Mutating a nanobody against a bacterial Sel1 repeat protein

Our target is a bacterial Sel1 repeat family protein, with this sequence: MTDMPTQLTTDFDAVLDRGDIAEARRQLAPQLARGWAEALFLSSSIPAGESDAEAEAHSVATLRQAAEKGYIPAIYALGLRLLTGDGVEQDVARAAVYFERASQAGYPSAMYEFGLALFHGKGVARDVPRAVYLIRASAQGGNEYAREFLLAHSLDVGT

The binder, a nanobody, started out as: QWQLVESGGGLVQAGGSLRLSCTASGFPMSIYSFGWYRQTAGNEREWVAFIRRSGKTNYADSVKGRFTISRDNAKNTVYLQMNSLKPEDTAVYYCATLRESPKSPDYYWGQGTPVTVSS

The two are predicted to dock like this:
């Protein structure tokens, strides 16, 4: 699977931040035509369809397609949607499965989320030693929430 | 620059009500879903309620039937109406939205508004 150049993704974020939906679509169209999984992932953030409900359904469908192509940030993002019920029926156990998959690929934010699930036994059997290990790995990978968690629990952050 | 600012917190007696507000600036709120989270000292933030772009809502079991999340896109504001408050609802309340950035999808958080429910 192929990621877009960092320069293009930085430009896309800036366009979205200013609310320029038409320009966001214009920037992604050629990348979607190339079949890049990252372009599919980014397109999940752009409203599509005639209604908010249609736009939401399109967003989730597009995100699932990127995750099916193995794009790790999309797998993690789908986990977040399942955790909160954002465009899908909430399912904490399925969220944990997606977080585990992305965590196994070394994604720091997923290590944190899966670590939390293990720490509290939410959607997965409680396993505090494994949770602390993953949260430490997440913090070492730059996740600030993992670092805050370790400090709040008087655990060594390793920096 | 994205900003989320919560307000409306305070001290309330058990059984009482509060309405929290979250005002967004620096981005188009209408294309994002929003959540309310709460945090007690020494713990991670826990999810409370979520509102989709479509206006559909989901709630944590602990608040279902007592809390109502809503949004007013024209005012760039998300609300949390909290009724039948209990001492265990005492926390700092944060609103957040998920930004699906290609580098790192992550939550953007406000500074929080403290809520204390006394018996």
């Amino acid at each position: 699977m192929t990621d877009m150049p960092t320069q293009l993704t930085t430009d896309f974020d800036a366009v979205l931040d200013r609310g320029d939906i038409a320009e966001a679509r214009r920037q992604l169209a050629p990348q979607l035509a190339r079949g890049w999984a990252e372009a599919l992932f980014l397109s999940s953030s752009i409203p599509a369809g005639e209604s908010d409900a249609e736009a939401e359904a399109h967003s989730v469908a597009t995100l699932r397609q990127a995750a099916e192509k193995g794009y790790i940030p999309a797998i993690y993002a789908l986990g977040l949607r399942l955790l909160t019920g954002d465009g899908v029926e909430q399912d904490v156990a399925r969220a944990a499965v997606y977080f585990e998959r992305a965590s196994q690929a070394g994604y720091p934010s997923a290590m944190y989320e899966f670590g939390l699930a293990l720490f509290h036994g939410k959607g997965v059997a409680r396993d505090v030693p494994r949770a602390v290990y993953l949260i430490r790995a997440s913090a070492q990978g730059g996740n600030e929430y993992a670092r805050e968690f370790l400090l709040a629990h008087s655990l060594d952050v390793g920096t | 620059q994205w900003q989320l600012v919560e307000s409306g917190g305070g001290l309330v007696q058990a059984g009482g009500s509060l309405r929290l507000s979250c005002t967004a600036s620096g981005f188009p709120m209408s294309i994002y879903s929003f959540g309310w989270y709460r945090q007690t000292a020494g713990n991670e933030r826990e999810w409370v309620a979520f509102i989709r772009r479509s206006g559909k809502t989901n709630y944590a079991d602990s608040v279902k039937g007592r809390f109502t999340i809503s949004r007013d896109n024209a005012k760039n504001t998300v609300y949390l109406q909290m009724n039948s408050l209990k001492p265990e609802d005492t926390a700092v309340y944060y609103c957040a939205t998920l930004r699906e950035s290609p580098k790192s999808p992550d939550y953007y958080w406000g500074q929080g508004t403290p809520v204390t429910v006394s018996s």

Every structure and binding effect here was estimated by modelling, and none has been tested in an experiment.

We began with R53K in the binder's CDR2, numbering sequentially along each chain and not by an antibody scheme. R53 hydrogen-bonded to target S59 and lay near the like charge of target R81. Versus the running best, here the starting design, this variant was predicted to be the weaker binder. It could not be placed reliably on the target, so we can only suspect that arginine's shape mattered beyond its charge.

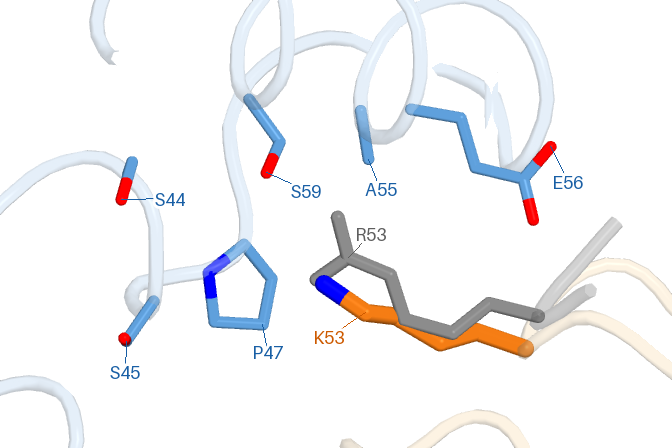
R53K near target E56 and S59, with the old side chain gray, the new one orange and target residues blue. Here and below, any dashes link polar atoms that lie close in one sampled model; the text counts only contacts that most of the models share.

Next came L98E with R99S, in CDR3. L98 rested against target L80, and R99 formed salt bridges with target D13 and D17. Together, the mutations sharply decreased the predicted affinity. No trustworthy complex emerged. Burying a charge and removing salt bridges could each have hurt, and we cannot separate the two.

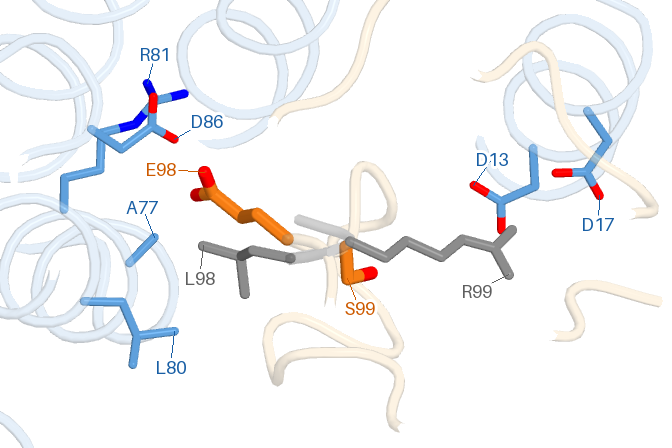
L98E and R99S, with target D13, D17 and L80.

Further along CDR3 was Y107F. The binder's Y107 packed against target L80, and its backbone hydrogen-bonded to target Y145. Swapped into the running best, the mutation was computed to impair binding severely. The new arrangement was uncertain, and the old contacts do not explain why losing a hydroxyl cost so much.

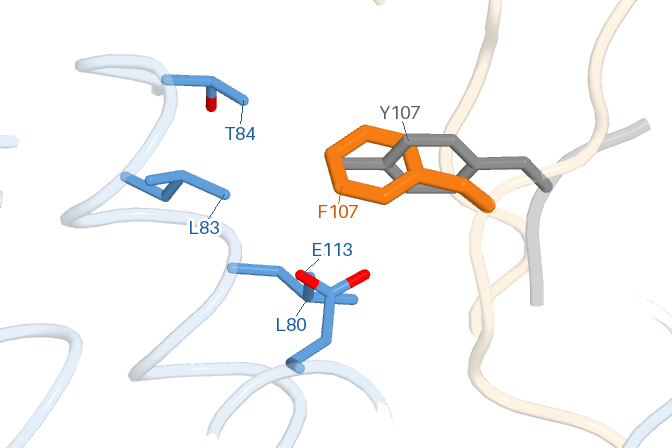
Binder Y107F beside target L80, L83 and T84.

Then R52F in CDR2 was paired with R99K. R52 made a salt bridge to target E56, touched G87 and hydrogen-bonded to the backbone of G85 and V88, while R99 paired with target D13 and D17. This variant was expected to bind far more weakly than the running best. Its contacts could not be assigned, but phenylalanine can supply none of arginine's polar bonds, which may have contributed.

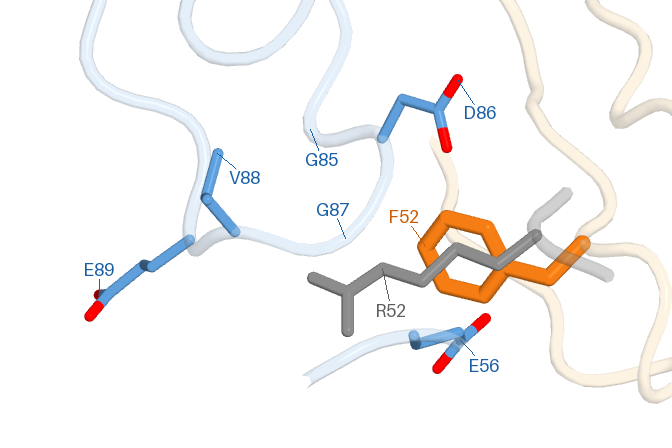
R52F among target E56, G85, G87 and V88.

In CDR1, S33P replaced a serine that hydrogen-bonded to target D86. The mutation lowered the nanobody's modelled affinity. There was no dependable structure, though the loss of the hydroxyl is a plausible cause.

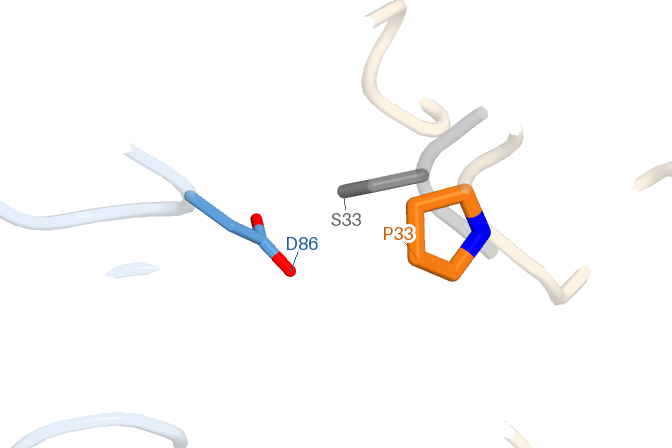
S33P opposite target D86.

The following variant combined S33G with D106G in CDR3. S33 had its bond to target D86, whereas D106 only grazed target Y145. In the running best, this pair greatly impaired predicted binding. The nanobody's placement was unclear. Glycines might have loosened both loops, besides removing the serine's bond.

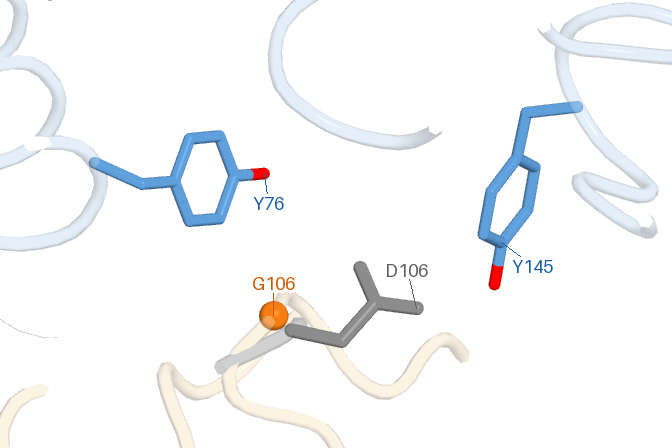
D106G near target Y76 and Y145.

D106Y then changed only that aspartate at the edge of target Y145. Against the running best, the variant was predicted to be much the weaker binder. It gave no reliable complex, and so light a contact hardly explains the loss. Perhaps the aspartate supported the shape of CDR3, which would fit the glycine variant too.

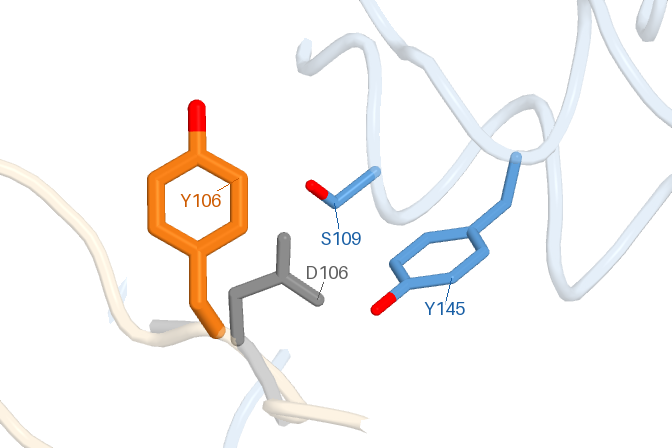
D106Y with target S109 and Y145.

Also in CDR3, P102L replaced a proline lying against target T9, E38 and L42. The computed affinity was essentially unaltered, so the starting design remained the running best. Leucine touched target T9, T10, F12, D13 and L42, apparently exchanging one adequate fit for another.

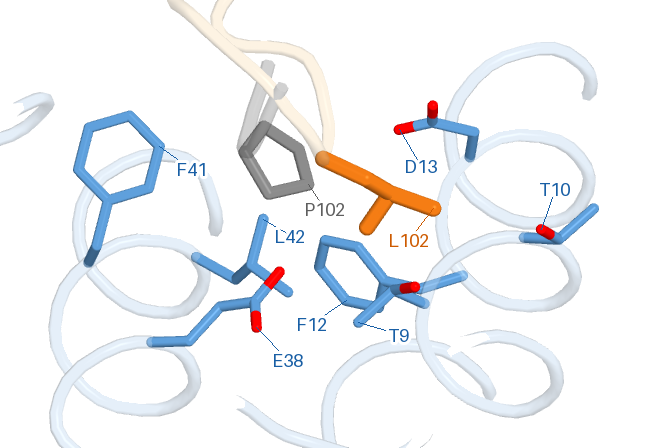
P102L among target T9, F12, E38 and L42.

P105A changed another CDR3 proline, which sat against the target's F41, P73, Y76 and Y107. Swapped in, it strongly boosted predicted binding, and this variant became the running best. Alanine still packed against F41 and Y76, and its backbone hydrogen-bonded to target Y107. The backbone of binder K103 gained bonds to target E38 and Y71, while binder R52 and S101 lost theirs to target V88 and D13, respectively. Removing the proline ring frees a backbone NH, and probably let the loop settle more comfortably.

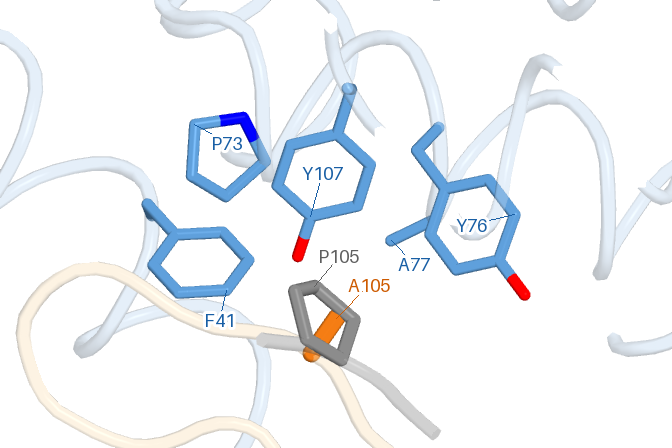
P105A against the target's F41, P73, Y76 and Y107.

With P105A carried forward, S54K altered a CDR2 serine that touched target D52. Versus the running best, this variant was modelled as the weaker binder. K54 hydrogen-bonded to the backbone of target E50 and, through its own backbone, to D52. Salt bridges also appeared from binder E44 to target K122 and from binder R52 to target D86. But binder S33 lost its bond to D86, and E44 left target L116 and H120. Those losses may have outweighed the gains.

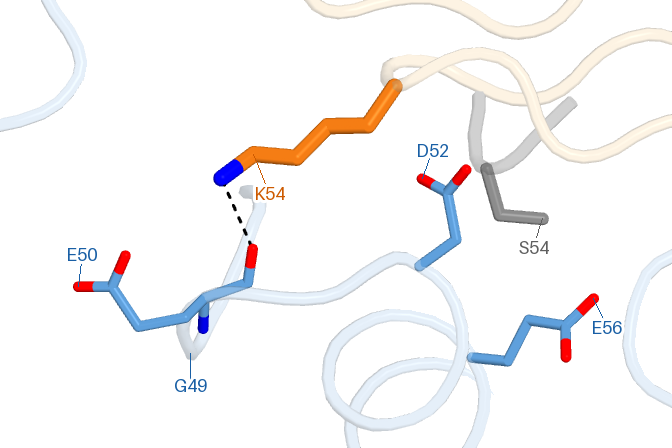
S54K near target E50, D52 and E56.

F50D and R53I came together in CDR2. F50 lay against target T84 and D86, and R53 now leaned on target P47. The pair greatly decreased the expected affinity. No convincing complex was found. An aspartate beside D86 could have been repelled, although its share of the damage is unknown.

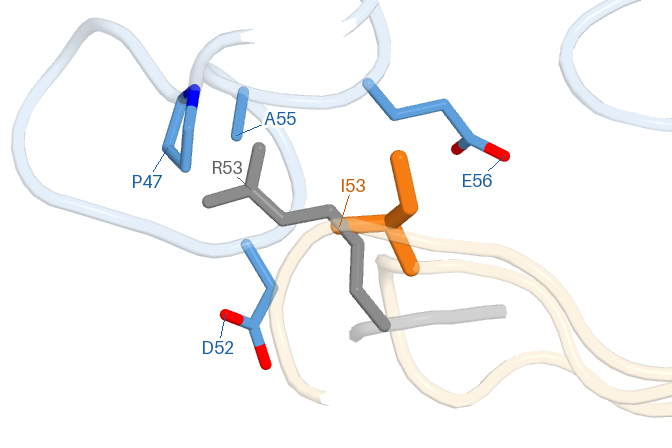
R53I with target P47, D52 and E56.

Back in CDR1, I31Q replaced an isoleucine touching target I21 and P47. It boosted modelled binding and joined P105A in the running best. Glutamine kept only P47, while binder P28 shifted from target D17 to I21 and binder R53 left P47. Binder Q1 gained a backbone bond with D17, and binder W2 moved its hydrogen bond from D17 to the backbone of target L16. The benefit may have come from this rearrangement among the neighbours.

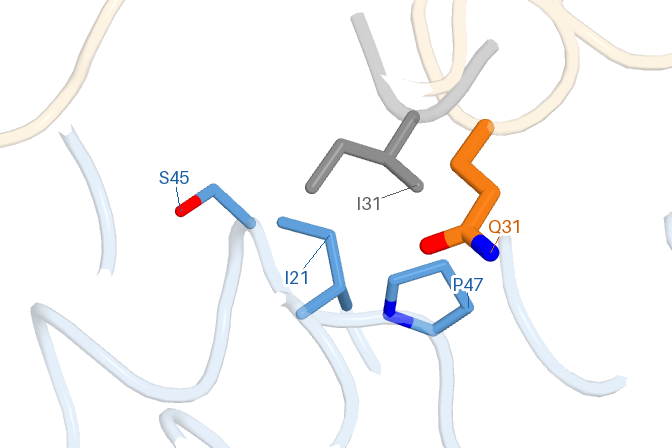
I31Q beside target I21, S45 and P47.

Next were E100L and S101T in CDR3. E100 packed against target F41 and S45, hydrogen-bonded to S44 and formed a salt bridge with R81. S101 merely brushed target D13, L16, F41 and L42. This variant was predicted to be the stronger binder, and both mutations entered the running best. L100 kept the packing without the polar bonds, T101 settled against L16, and binder Y32 reached target P47, although binder R99 lost its bridge to D13. Hydrophobic packing seems to have repaid the lost charge pairs, but neither mutation can take the credit alone.

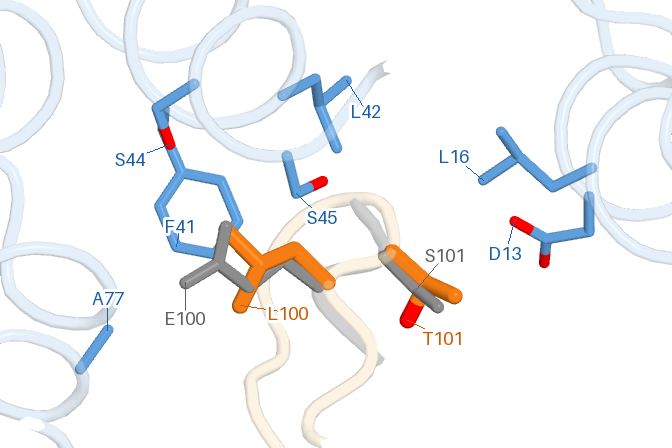
E100L and S101T among target L16, F41, S44 and S45.

R99K then returned by itself, at an arginine now bridging only to target D17. It left the computed affinity about the same and was not kept. Lysine preserved the bridge, though binder Y32 slipped off target P47. Either positive residue apparently served, which points toward R52F as the trouble in the earlier pair, albeit in a different background.

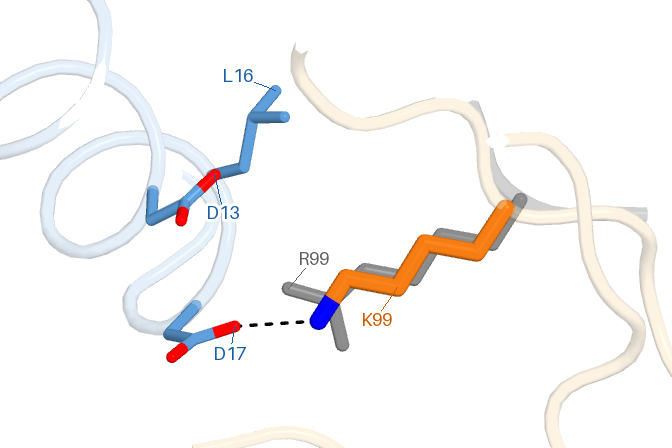
R99K near target D13, L16 and D17.

S33Y revisited the serine bonded to target D86. Placed in the running best, it was predicted to impair binding badly. Its contacts were uncertain, but the ring may have been too bulky. Proline, glycine and tyrosine all removed a short hydrogen-bonding side chain, a possible common thread.

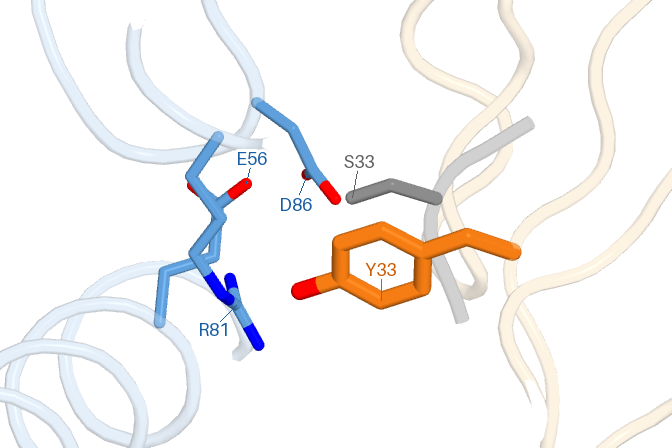
S33Y with target E56, R81 and D86.

Q31N was combined with S104F in CDR3. Q31 rested on target P47, and S104 skimmed the target's F41, P73 and Y107. Versus the running best, the variant was expected to be about as good a binder, and it was set aside. N31 kept P47, and F104 made only the same glancing contacts, so its ring seemingly found little to hold. Small gains and losses elsewhere may have cancelled.

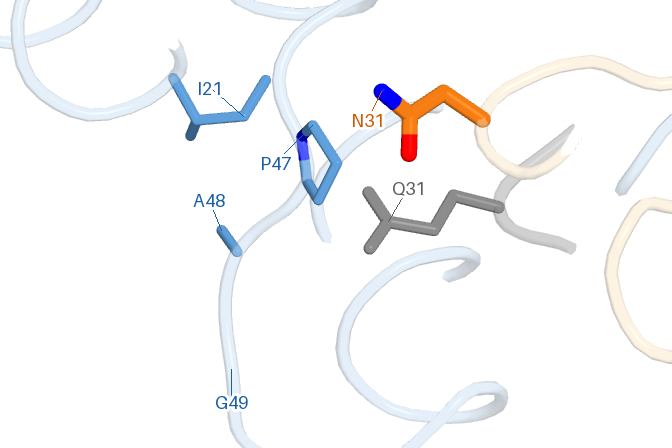
Q31N beside target I21, P47 and A48.

The best design overall therefore carried I31Q, E100L, S101T and P105A. It was confidently modelled on the target and predicted to bind far better than the start. Its sequence was: QWQLVESGGGLVQAGGSLRLSCTASGFPMSQYSFGWYRQTAGNEREWVAFIRRSGKTNYADSVKGRFTISRDNAKNTVYLQMNSLKPEDTAVYYCATLRLTPKSADYYWGQGTPVTVSS

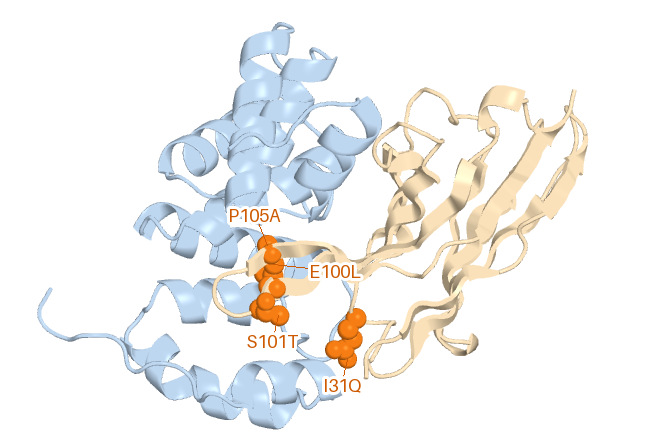
The final complex, with the target pale blue, the binder pale orange and the mutated side chains as orange spheres.

So what does this target want? In the binder's CDR3, the predictions favored alanine over proline at 105, against target F41 and Y76, and the pairing of L100 and T101, against target F41 and L16. They favored keeping D106 and Y107, and accepted either arginine or lysine at 99, opposite target D17. Elsewhere in the binder they preferred a polar amide at 31, serine at 33 for target D86, and arginine at 53. Binder F50, R52 and L98 also looked worth keeping, though each was changed only in a pair. Framework residues W2, E44, W47 and W109 made contacts but went untested, while 102 and 104 tolerated larger side chains.

The predictions argued against proline or bulk at 33, lysine at 54 and, less certainly, new acids at 50 or 98. They also gave reason to distrust mild-looking swaps, since even R53K and Y107F cost the nanobody predicted affinity.